# A nanobody against bacterial thioredoxin

The target is bacterial thioredoxin: MKDVTDETFAAEVLQSEIPVVVDFWAPWCGPCRMVAPVLAELATQYEGRVKIVKVNSDENPGVVGDYGIVSIPTLNIYSGGELVKQVIGARPKAAYAQEIEALLSA

The starting nanobody, numbered sequentially along its chain, is: EVQLVESGGGLVQPGRSLTLSCAASGFTFSLNRMGWYRQAPGKQRELVAAIYSGSTKYADSVKGRFTISRDNAKNSIYLQMNSLRPEDTALYYCAAAGPYIFNVKFYWGQGTQVTVSS

Predicted complex (target, then binder):
């Protein structure tokens, strides 16, 4: 999964031609480490239809502040440059897949 | 409820020093990561210094000038800021992170203003 920063967020997420799932994480966050392999699987499964990226919340407090991220892991889902869904906390793969499928069938 | 209270900000001349303090209270669990962030007018918030499990991290712009330290007995962190420059002018926030149900939650202070003006 691609690392996105405060400086690249607009180009990689807001200006993307396809929906983007953003994983807000940190290296010291245990639940974040549990979710990472699940998101990597989903990134492969949905390649070309959904872009899945990660933002290190320690290194990128600007975006974290702009979107009011108060806990991690948090997944923000963007479509057409707008935040359309937020998934808070570690969840099973099926729960994330359900949100992605709902987005793609809308 | 978790509270972070910053102090020590003020107006200083370039080249001078300040020490910021942050005291944490109102928690029943370990605050595993604490740190200092800053936000200048018209800019995004940025990391200044952080401490986790005895390890420290600094923004490149402050290395060699700023030092973070932690007193676990007092649940406090400090930021020693030496050789201050006008570009260090910002609102400085204390931040902490600790476990929460199925995630890790961030806690923020209200900030203390540091102004470096010639």
């Amino acid at each position: 999964m691609k690392d996105v920063t405060d400086e690249t967020f607009a180009a990689e997420v807001l200006q993307s031609e396809i929906p983007v799932v953003v994983d807000f994480w940190a290296p010291w966050c245990g639940p974040c480490r549990m979710v990472a392999p699940v998101l990597a699987e989903l990134a492969t499964q949905y390649e070309g239809r959904v872009k899945i990226v990660k933002v290190n919340s320690d290194e990128n407090p600007g975006v974290v502040g702009d979107y009011g991220i108060v806990s991690i892991p948090t997944l923000n889902i963007y479509s057409g440059g707008e935040l359309v869904k937020q998934v808070i906390g570690a969840r099973p793969k099926a729960a994330y897949a359900q949100e992605i499928e709902a987005l793609l069938s809308a | 409820e978790v509270q972070l209270v910053e102090s020590g900000g003020g107006l200083v001349q370039p080249g001078r020093s300040l020490t910021l303090s942050c005291a944490a209270s109102g928690f029943t669990f370990s605050l595993n990561r604490m740190g200092w962030y800053r936000q200048a007018p018209g800019k995004q918030r940025e990391l200044v210094a952080a401490i986790y499990s005895g390890s420290t991290k600094y923004a490149d712009s402050v290395k060699g000038r700023f030092t973070i330290s932690r007193d676990n007995a007092k649940n406090s962190i400090y930021l020693q800021m030496n050789s201050l420059r006008p570009e260090d002018t910002a609102l400085y926030y204390c931040a902490a992170a600790g476990p929460y149900i199925f995630n890790v939650k961030f806690y923020w202070g209200q900030g203390t203003q540091v102004t470096v003006s010639s």

Every structure and every effect on binding described here comes from computation, with no experiment behind it.

## The CDR3 backbone and its side chains

The first mutant has tyrosine in place of Phe102 and methionine in place of Phe106. Nanobody Phe102 forms a backbone hydrogen bond with target Ala90, while Phe106 forms one with target Val70 and lies against Trp28, Ser57, Val70 and Ile72. The mutant scores below the starting design, which remains the incumbent, the best design so far. No reliable pose emerges to show which substitution is responsible.

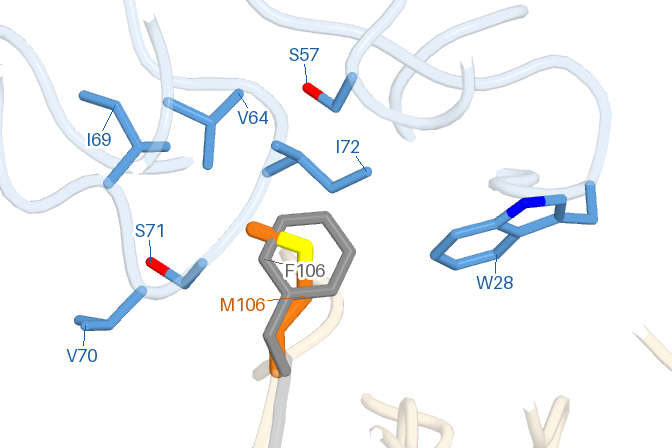
Methionine in place of Phe106, with the old side chain gray, the new one orange and target residues, including Trp28, Val70 and Ile72, blue. In every panel, a dashed line is a polar contact in that particular model; the text follows the consensus of the predictions, so the two can differ.

The next puts leucine in place of both Phe106 and Asn103, whose side chain touches target Ser71, a hydrogen-bond partner. It scores above the starting design and becomes the incumbent. Leu103 rests against target Ser71 and Gly89. Leu106 keeps the backbone bond and the packing on target Val70 and Ile72, but leaves Trp28 and Ser57. Nonpolar fit may outweigh the lost hydrogen bonds, which include framework bonds to target Gly62 and Asp66, though neither leucine can be credited alone.

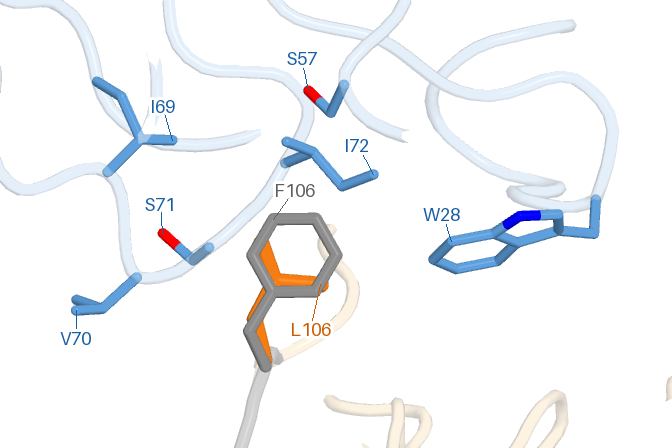
Leucine in place of Phe106, beside target Trp28, Val70 and Ile72.

## Around target Trp28 and Asp58

Lysine in place of Arg33 comes with valine in place of Ala97. Both original residues touch target Trp28, and Arg33, in CDR1, also forms a salt bridge with target Asp58. By the model, this mutant is less likely to bind than the incumbent, and its pose is uncertain. Lysine keeps the charge but lacks arginine's flat guanidinium group, and valine adds bulk near the tryptophan. Either could matter.

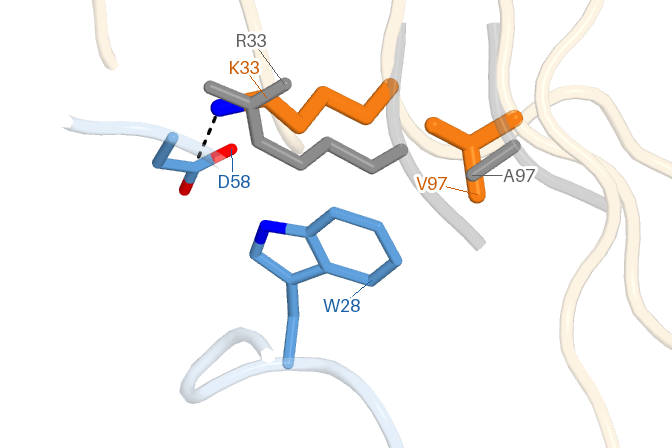
Lysine in place of Arg33 and valine in place of Ala97, with target Trp28 and Asp58.

Glycine in place of Arg33 is paired with glutamate in place of Lys57, a CDR2 residue that forms a salt bridge with target Glu59. The pair scores far below the incumbent and has no dependable placement. Removing two positive charges and adding a negative one probably suits this acidic patch poorly.

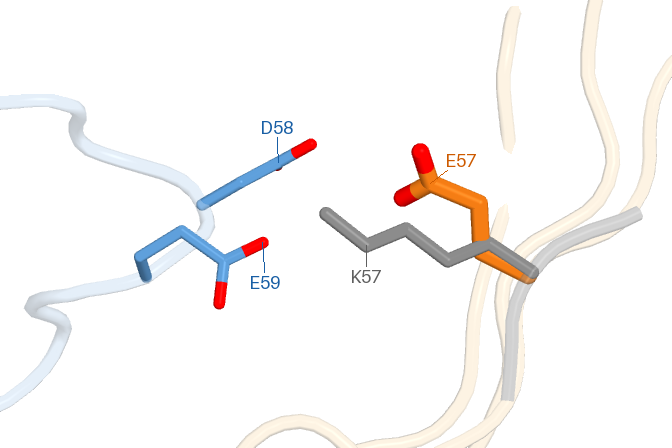
Glutamate in place of Lys57, laid onto the earlier design's pose near target Asp58 and Glu59.

Another mutant carries alanine in place of Arg33 and threonine in place of Val104. The valine sits against target Trp28 and Cys29 and pairs its backbone with Ile72. Binding is far less likely, by the model, and the pose is unresolved. Threonine brings a hydroxyl into a largely nonpolar contact, but any cost is confounded with the loss of arginine.

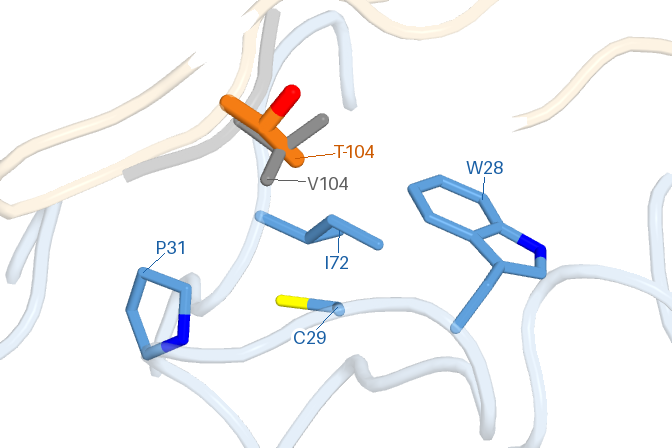
Threonine in place of Val104, among target Trp28, Cys29, Pro31 and Ile72.

Alanine in place of Arg33 then appears alone, shortening the side chain that meets target Trp28 and Asp58. It scores far below the incumbent, with no trustworthy pose. This substitution is therefore enough for a large predicted loss, plausibly because a methyl group supplies neither arginine's reach nor its charge.

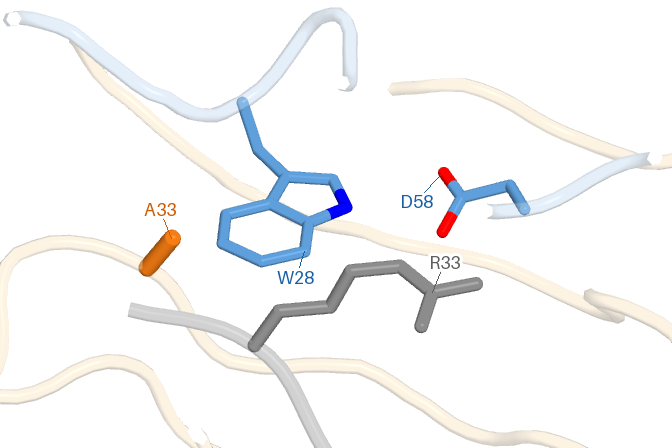
Alanine in place of Arg33, with target Trp28 and Asp58.

## The middle of CDR3

With phenylalanine in place of Leu103, an aromatic ring replaces the side chain lying on target Ser71 and Gly89. The mutant scores below the incumbent. Phe103 retains the contact with Ser71 but not Gly89, suggesting that branched leucine fits this surface better than a rigid ring.

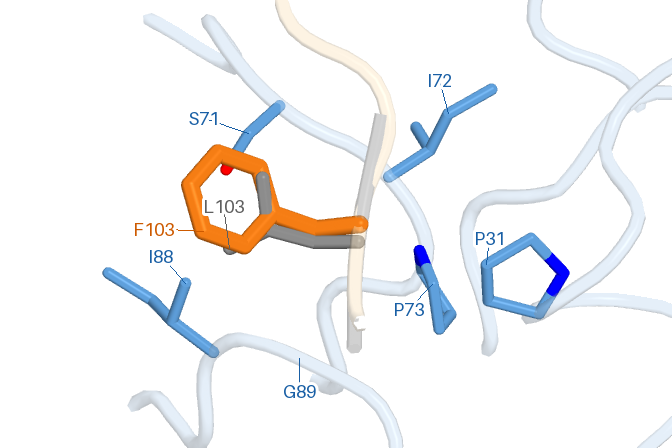
Phenylalanine in place of Leu103, near target Ser71, Pro73 and Gly89.

Serine in place of Pro99 and proline in place of Ile101 alter two loop residues that have no persistent target contact. The model rates this mutant more likely to bind, and both substitutions are carried forward. Ser99 stays clear of the target, and Pro101 only grazes target Pro31. Such sparse contact explains little, although moving the proline, which restricts the backbone, may favor a useful loop shape.

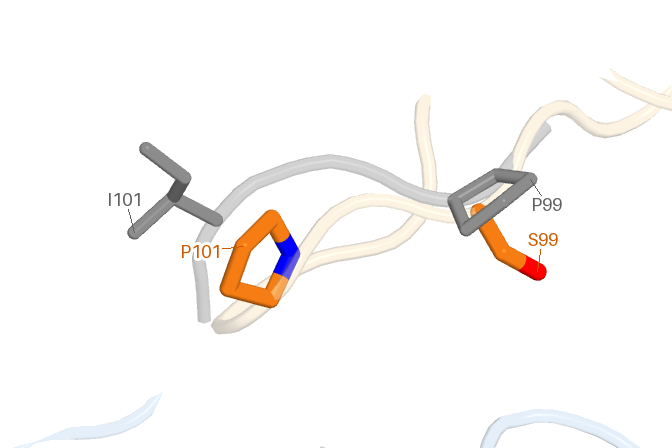
Proline in place of Ile101 and serine in place of Pro99, with no target residue near enough to draw.

Next come serine in place of Arg33 and aspartate in place of Val104. Both original residues touch target Trp28, with the arginine also bridging to Asp58 and the valine meeting Cys29 and Ile72. This mutant scores far below the incumbent and cannot be placed with confidence. Burying a carboxylate at the valine's site would probably be costly, but losing arginine could account for the result by itself.

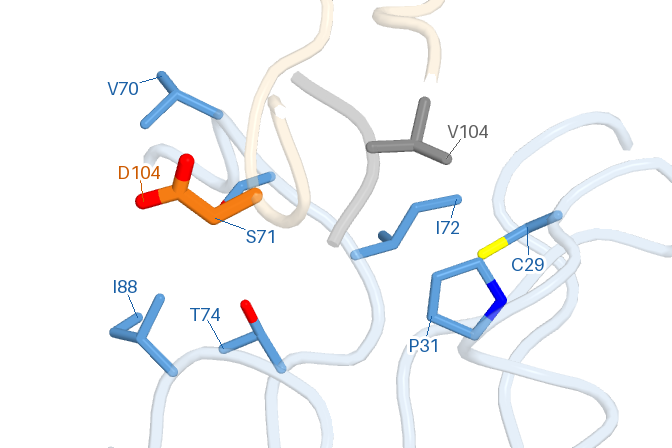
Aspartate in place of Val104, laid onto the earlier design's pose near target Cys29, Pro31 and Ile72.

Isoleucine in place of Tyr100 removes a ring that only brushes target Pro31. The mutant scores above the incumbent and succeeds it. Ile100 has no lasting target contact, but the interface shifts elsewhere. Framework Tyr37 moves its packing from target Pro61 to Asp58, and framework Arg45 gains hydrogen bonds to the backbone of target Ser57 and Asp58. Nanobody Gln44 leaves target Asp6, and Arg33 loses its salt bridge while staying on Trp28. The benefit thus appears indirect, perhaps through a different seating of the nanobody.

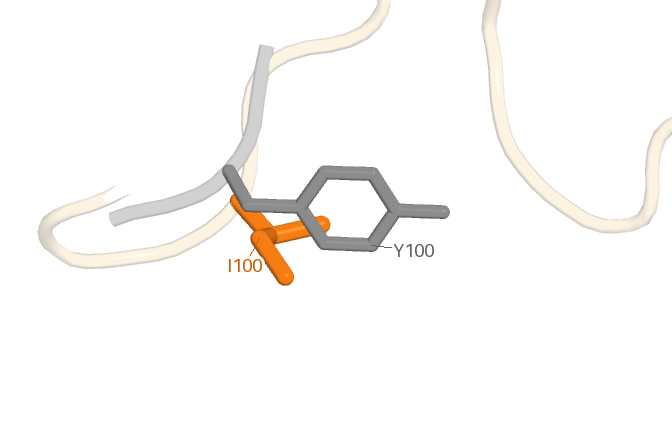
Isoleucine in place of Tyr100, with no target residue within drawing range.

## The loops facing target Trp28

On this background, alanine goes in place of both Arg33, now touching only target Trp28, and Gly98, which has no regular partner. The result scores far below the incumbent. Ala33 still reaches Trp28, and nanobody Tyr52 joins it there. However, Leu106 loses the contact it has by now made with that ring, and Arg45 loses its bonds to the target backbone. Arginine may help seat the nanobody even without its salt bridge, though Ala98 could contribute to the loss.

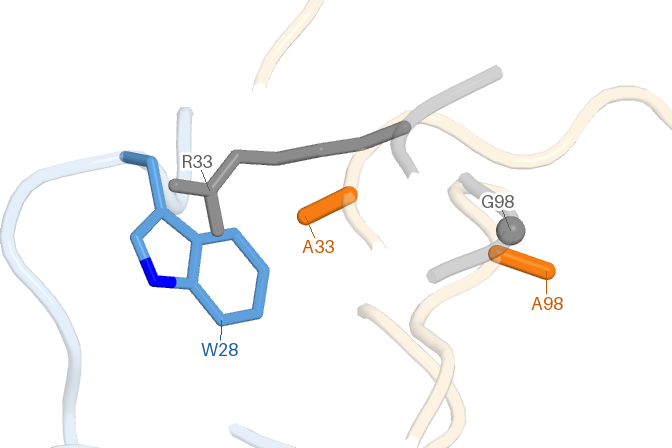
Alanine in place of both Arg33 and Gly98, with target Trp28.

Alanine in place of Arg33 is also combined with arginine in place of Lys105, which lightly touches target Val70 and Ser71. By the model, the combination is far less likely to bind, and no clear pose is found. Arginine at this peripheral position evidently does not make up for the one removed from beside target Trp28.

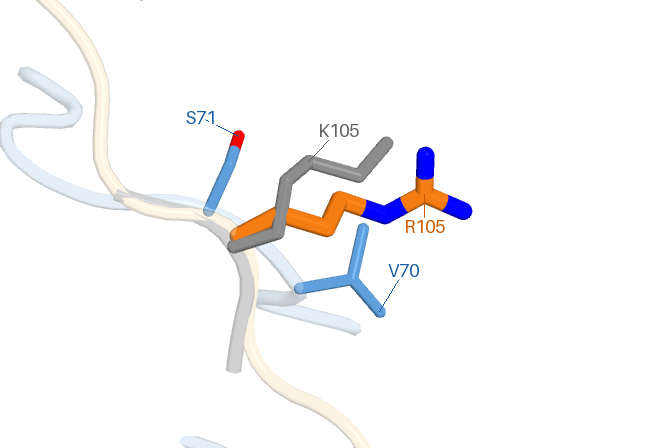
Arginine in place of Lys105, beside target Val70 and Ser71.

Glycine in place of Ala97 and alanine in place of Gly98 shift a methyl group from a position on target Trp28 to one without steady contact. The mutant scores below the incumbent. Gly97 scarcely reaches the tryptophan, and Ala98 finds no partner. The Arg33 salt bridge returns, but Arg45 loses its bonds to the target backbone and Val104 leaves target Pro31. The methyl at position 97 may fill a small space against the ring.

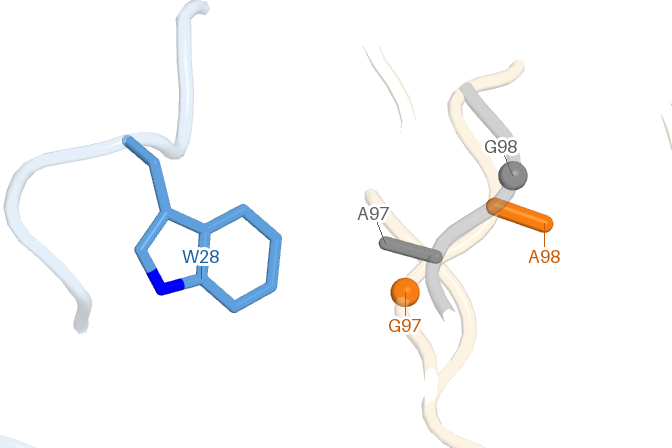
Glycine in place of Ala97 and alanine in place of Gly98, with target Trp28.

Aspartate in place of Asn32, which makes no consistent target contact, accompanies alanine in place of Arg33 at target Trp28. This mutant scores far below the incumbent. Ala33 still touches the ring and nanobody Lys57 bridges to target Glu59, but Tyr37 releases target Asp58 and Arg45 releases target Ser57. The missing arginine is the likelier cause, and the added negative charge has no separate test.

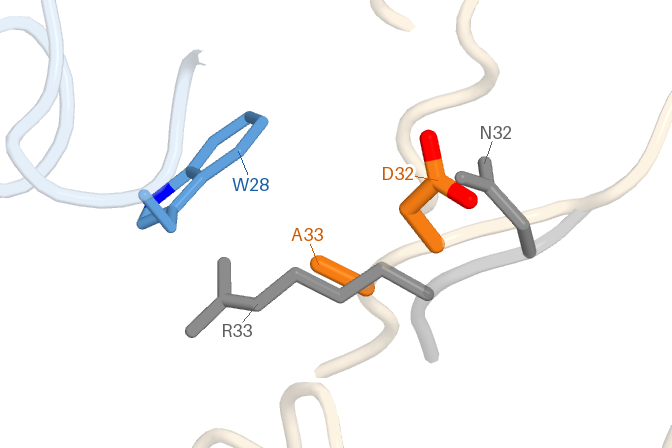
Alanine in place of Arg33 and aspartate in place of Asn32, with target Trp28.

A further mutant joins alanine in place of Arg33 to glycine in place of Ser53, a CDR2 residue without a stable target contact. The model makes it far less likely to bind. Ala33 stays on target Trp28, but Leu106 leaves it, Arg45 loses its bonds to the target backbone, and Tyr37 returns to target Pro61. The same shifts occur in the mutant with Ala33 and Ala98, which points to their shared substitution.

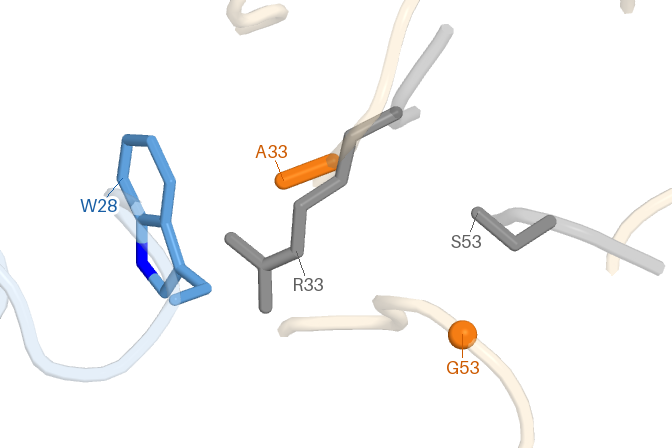
Alanine in place of Arg33 and glycine in place of Ser53, with target Trp28.

## The nonpolar patch and its margins

Phenylalanine in place of Val104 and glutamine in place of Leu106 change residues that together cover target Trp28, Cys29, Pro31, Val70 and Ile72 and pair with the target backbone. The mutant scores far below the incumbent and yields no reliable pose. The ring may be too large for the valine's site, or the amide too polar for the leucine's.

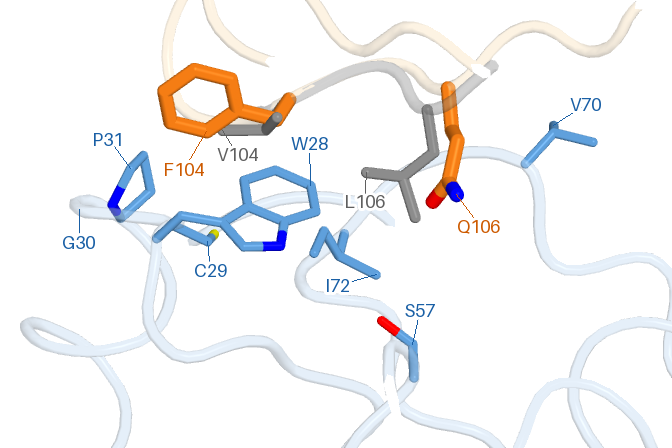
Phenylalanine in place of Val104 and glutamine in place of Leu106, among target Trp28, Cys29, Pro31, Val70 and Ile72.

Lysine in place of Arg33, on target Trp28, is paired with aspartate in place of Lys105, at the edge of target Val70 and Ser71. Binding is far less likely, by the model. Lys33 touches Trp28 and bridges to target Asp58, Lys57 bridges to target Glu59, and Asp105 keeps only glancing contacts. Yet the Arg45 bonds to the target backbone and the Leu106 contact with Trp28 disappear. Salt bridges seem a poor substitute for that seating, although the two substitutions' effects cannot be separated.

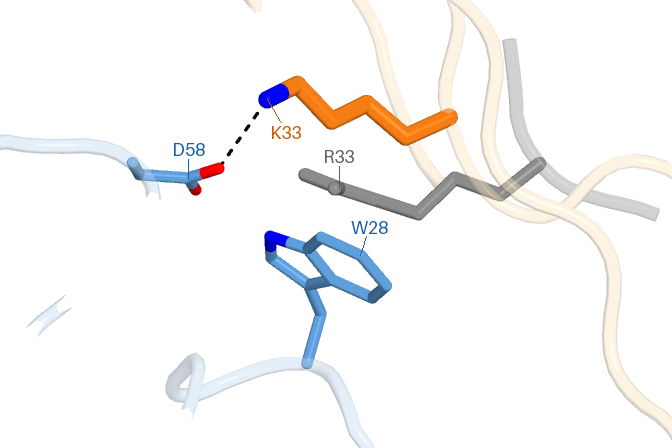
Lysine in place of Arg33, with target Trp28 and Asp58.

Proline in place of Ser30 changes a CDR1 residue with no sustained target contact. It scores below the incumbent. Pro30 also stays off the target, and the Arg33 salt bridge reappears, while Tyr37 shifts from target Asp58 to Pro61 and Arg45 loses its bonds to the target backbone. A constrained CDR1 may alter how the whole nanobody sits.

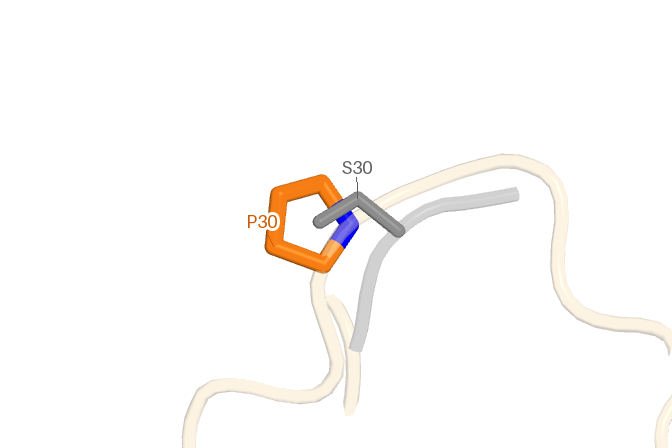
Proline in place of Ser30, with no target residue close enough to show.

## The whole interface

The best design has serine in place of Pro99, isoleucine in place of Tyr100, proline in place of Ile101, and leucine in place of both Asn103 and Phe106. It scores far above the starting nanobody, and its interface is predicted with moderate confidence.

Its sequence is: EVQLVESGGGLVQPGRSLTLSCAASGFTFSLNRMGWYRQAPGKQRELVAAIYSGSTKYADSVKGRFTISRDNAKNSIYLQMNSLRPEDTALYYCAAAGSIPFLVKLYWGQGTQVTVSS

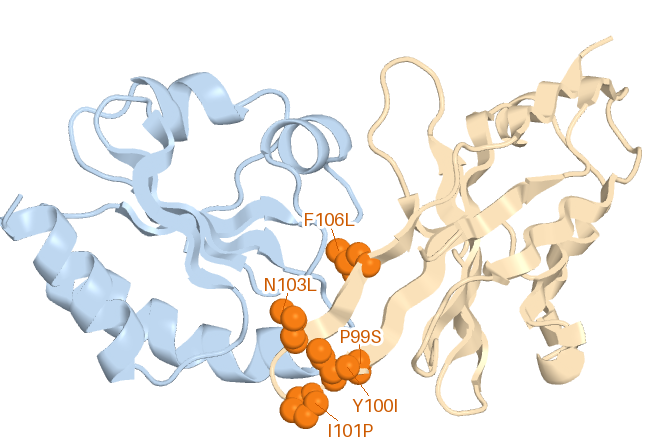
The final complex, with the target pale blue, the nanobody pale orange and side chains that differ from the start as orange spheres.

The predictions favor a CDR3 whose backbone at positions 102, 104 and 106 pairs with target Ala90, Ile72 and Val70, and whose aliphatic side chains cover the neighboring surface. Valine at 104 and leucine at 106 fill that role, and leucine is preferred to phenylalanine at 103. Target Trp28 is the center, met by nanobody Arg33, Ala97, Val104 and Leu106. Beside it, framework Tyr37 and Arg45 supply hydrogen bonds around target Asp58, though neither is tested by substitution. Positions 99 to 101 can improve predicted binding while hardly touching the target.

Above all, the predictions favor keeping arginine at 33, since every mutant lacking it scores lower. They also disfavor proline at 30. On the weaker evidence of paired substitutions, they caution against polar or bulky residues at 104, a polar residue at 106, a change of size at 97, and acidic residues at 57 or 105. An added salt bridge does not by itself signal a better design when the surrounding packing and hydrogen bonds are lost.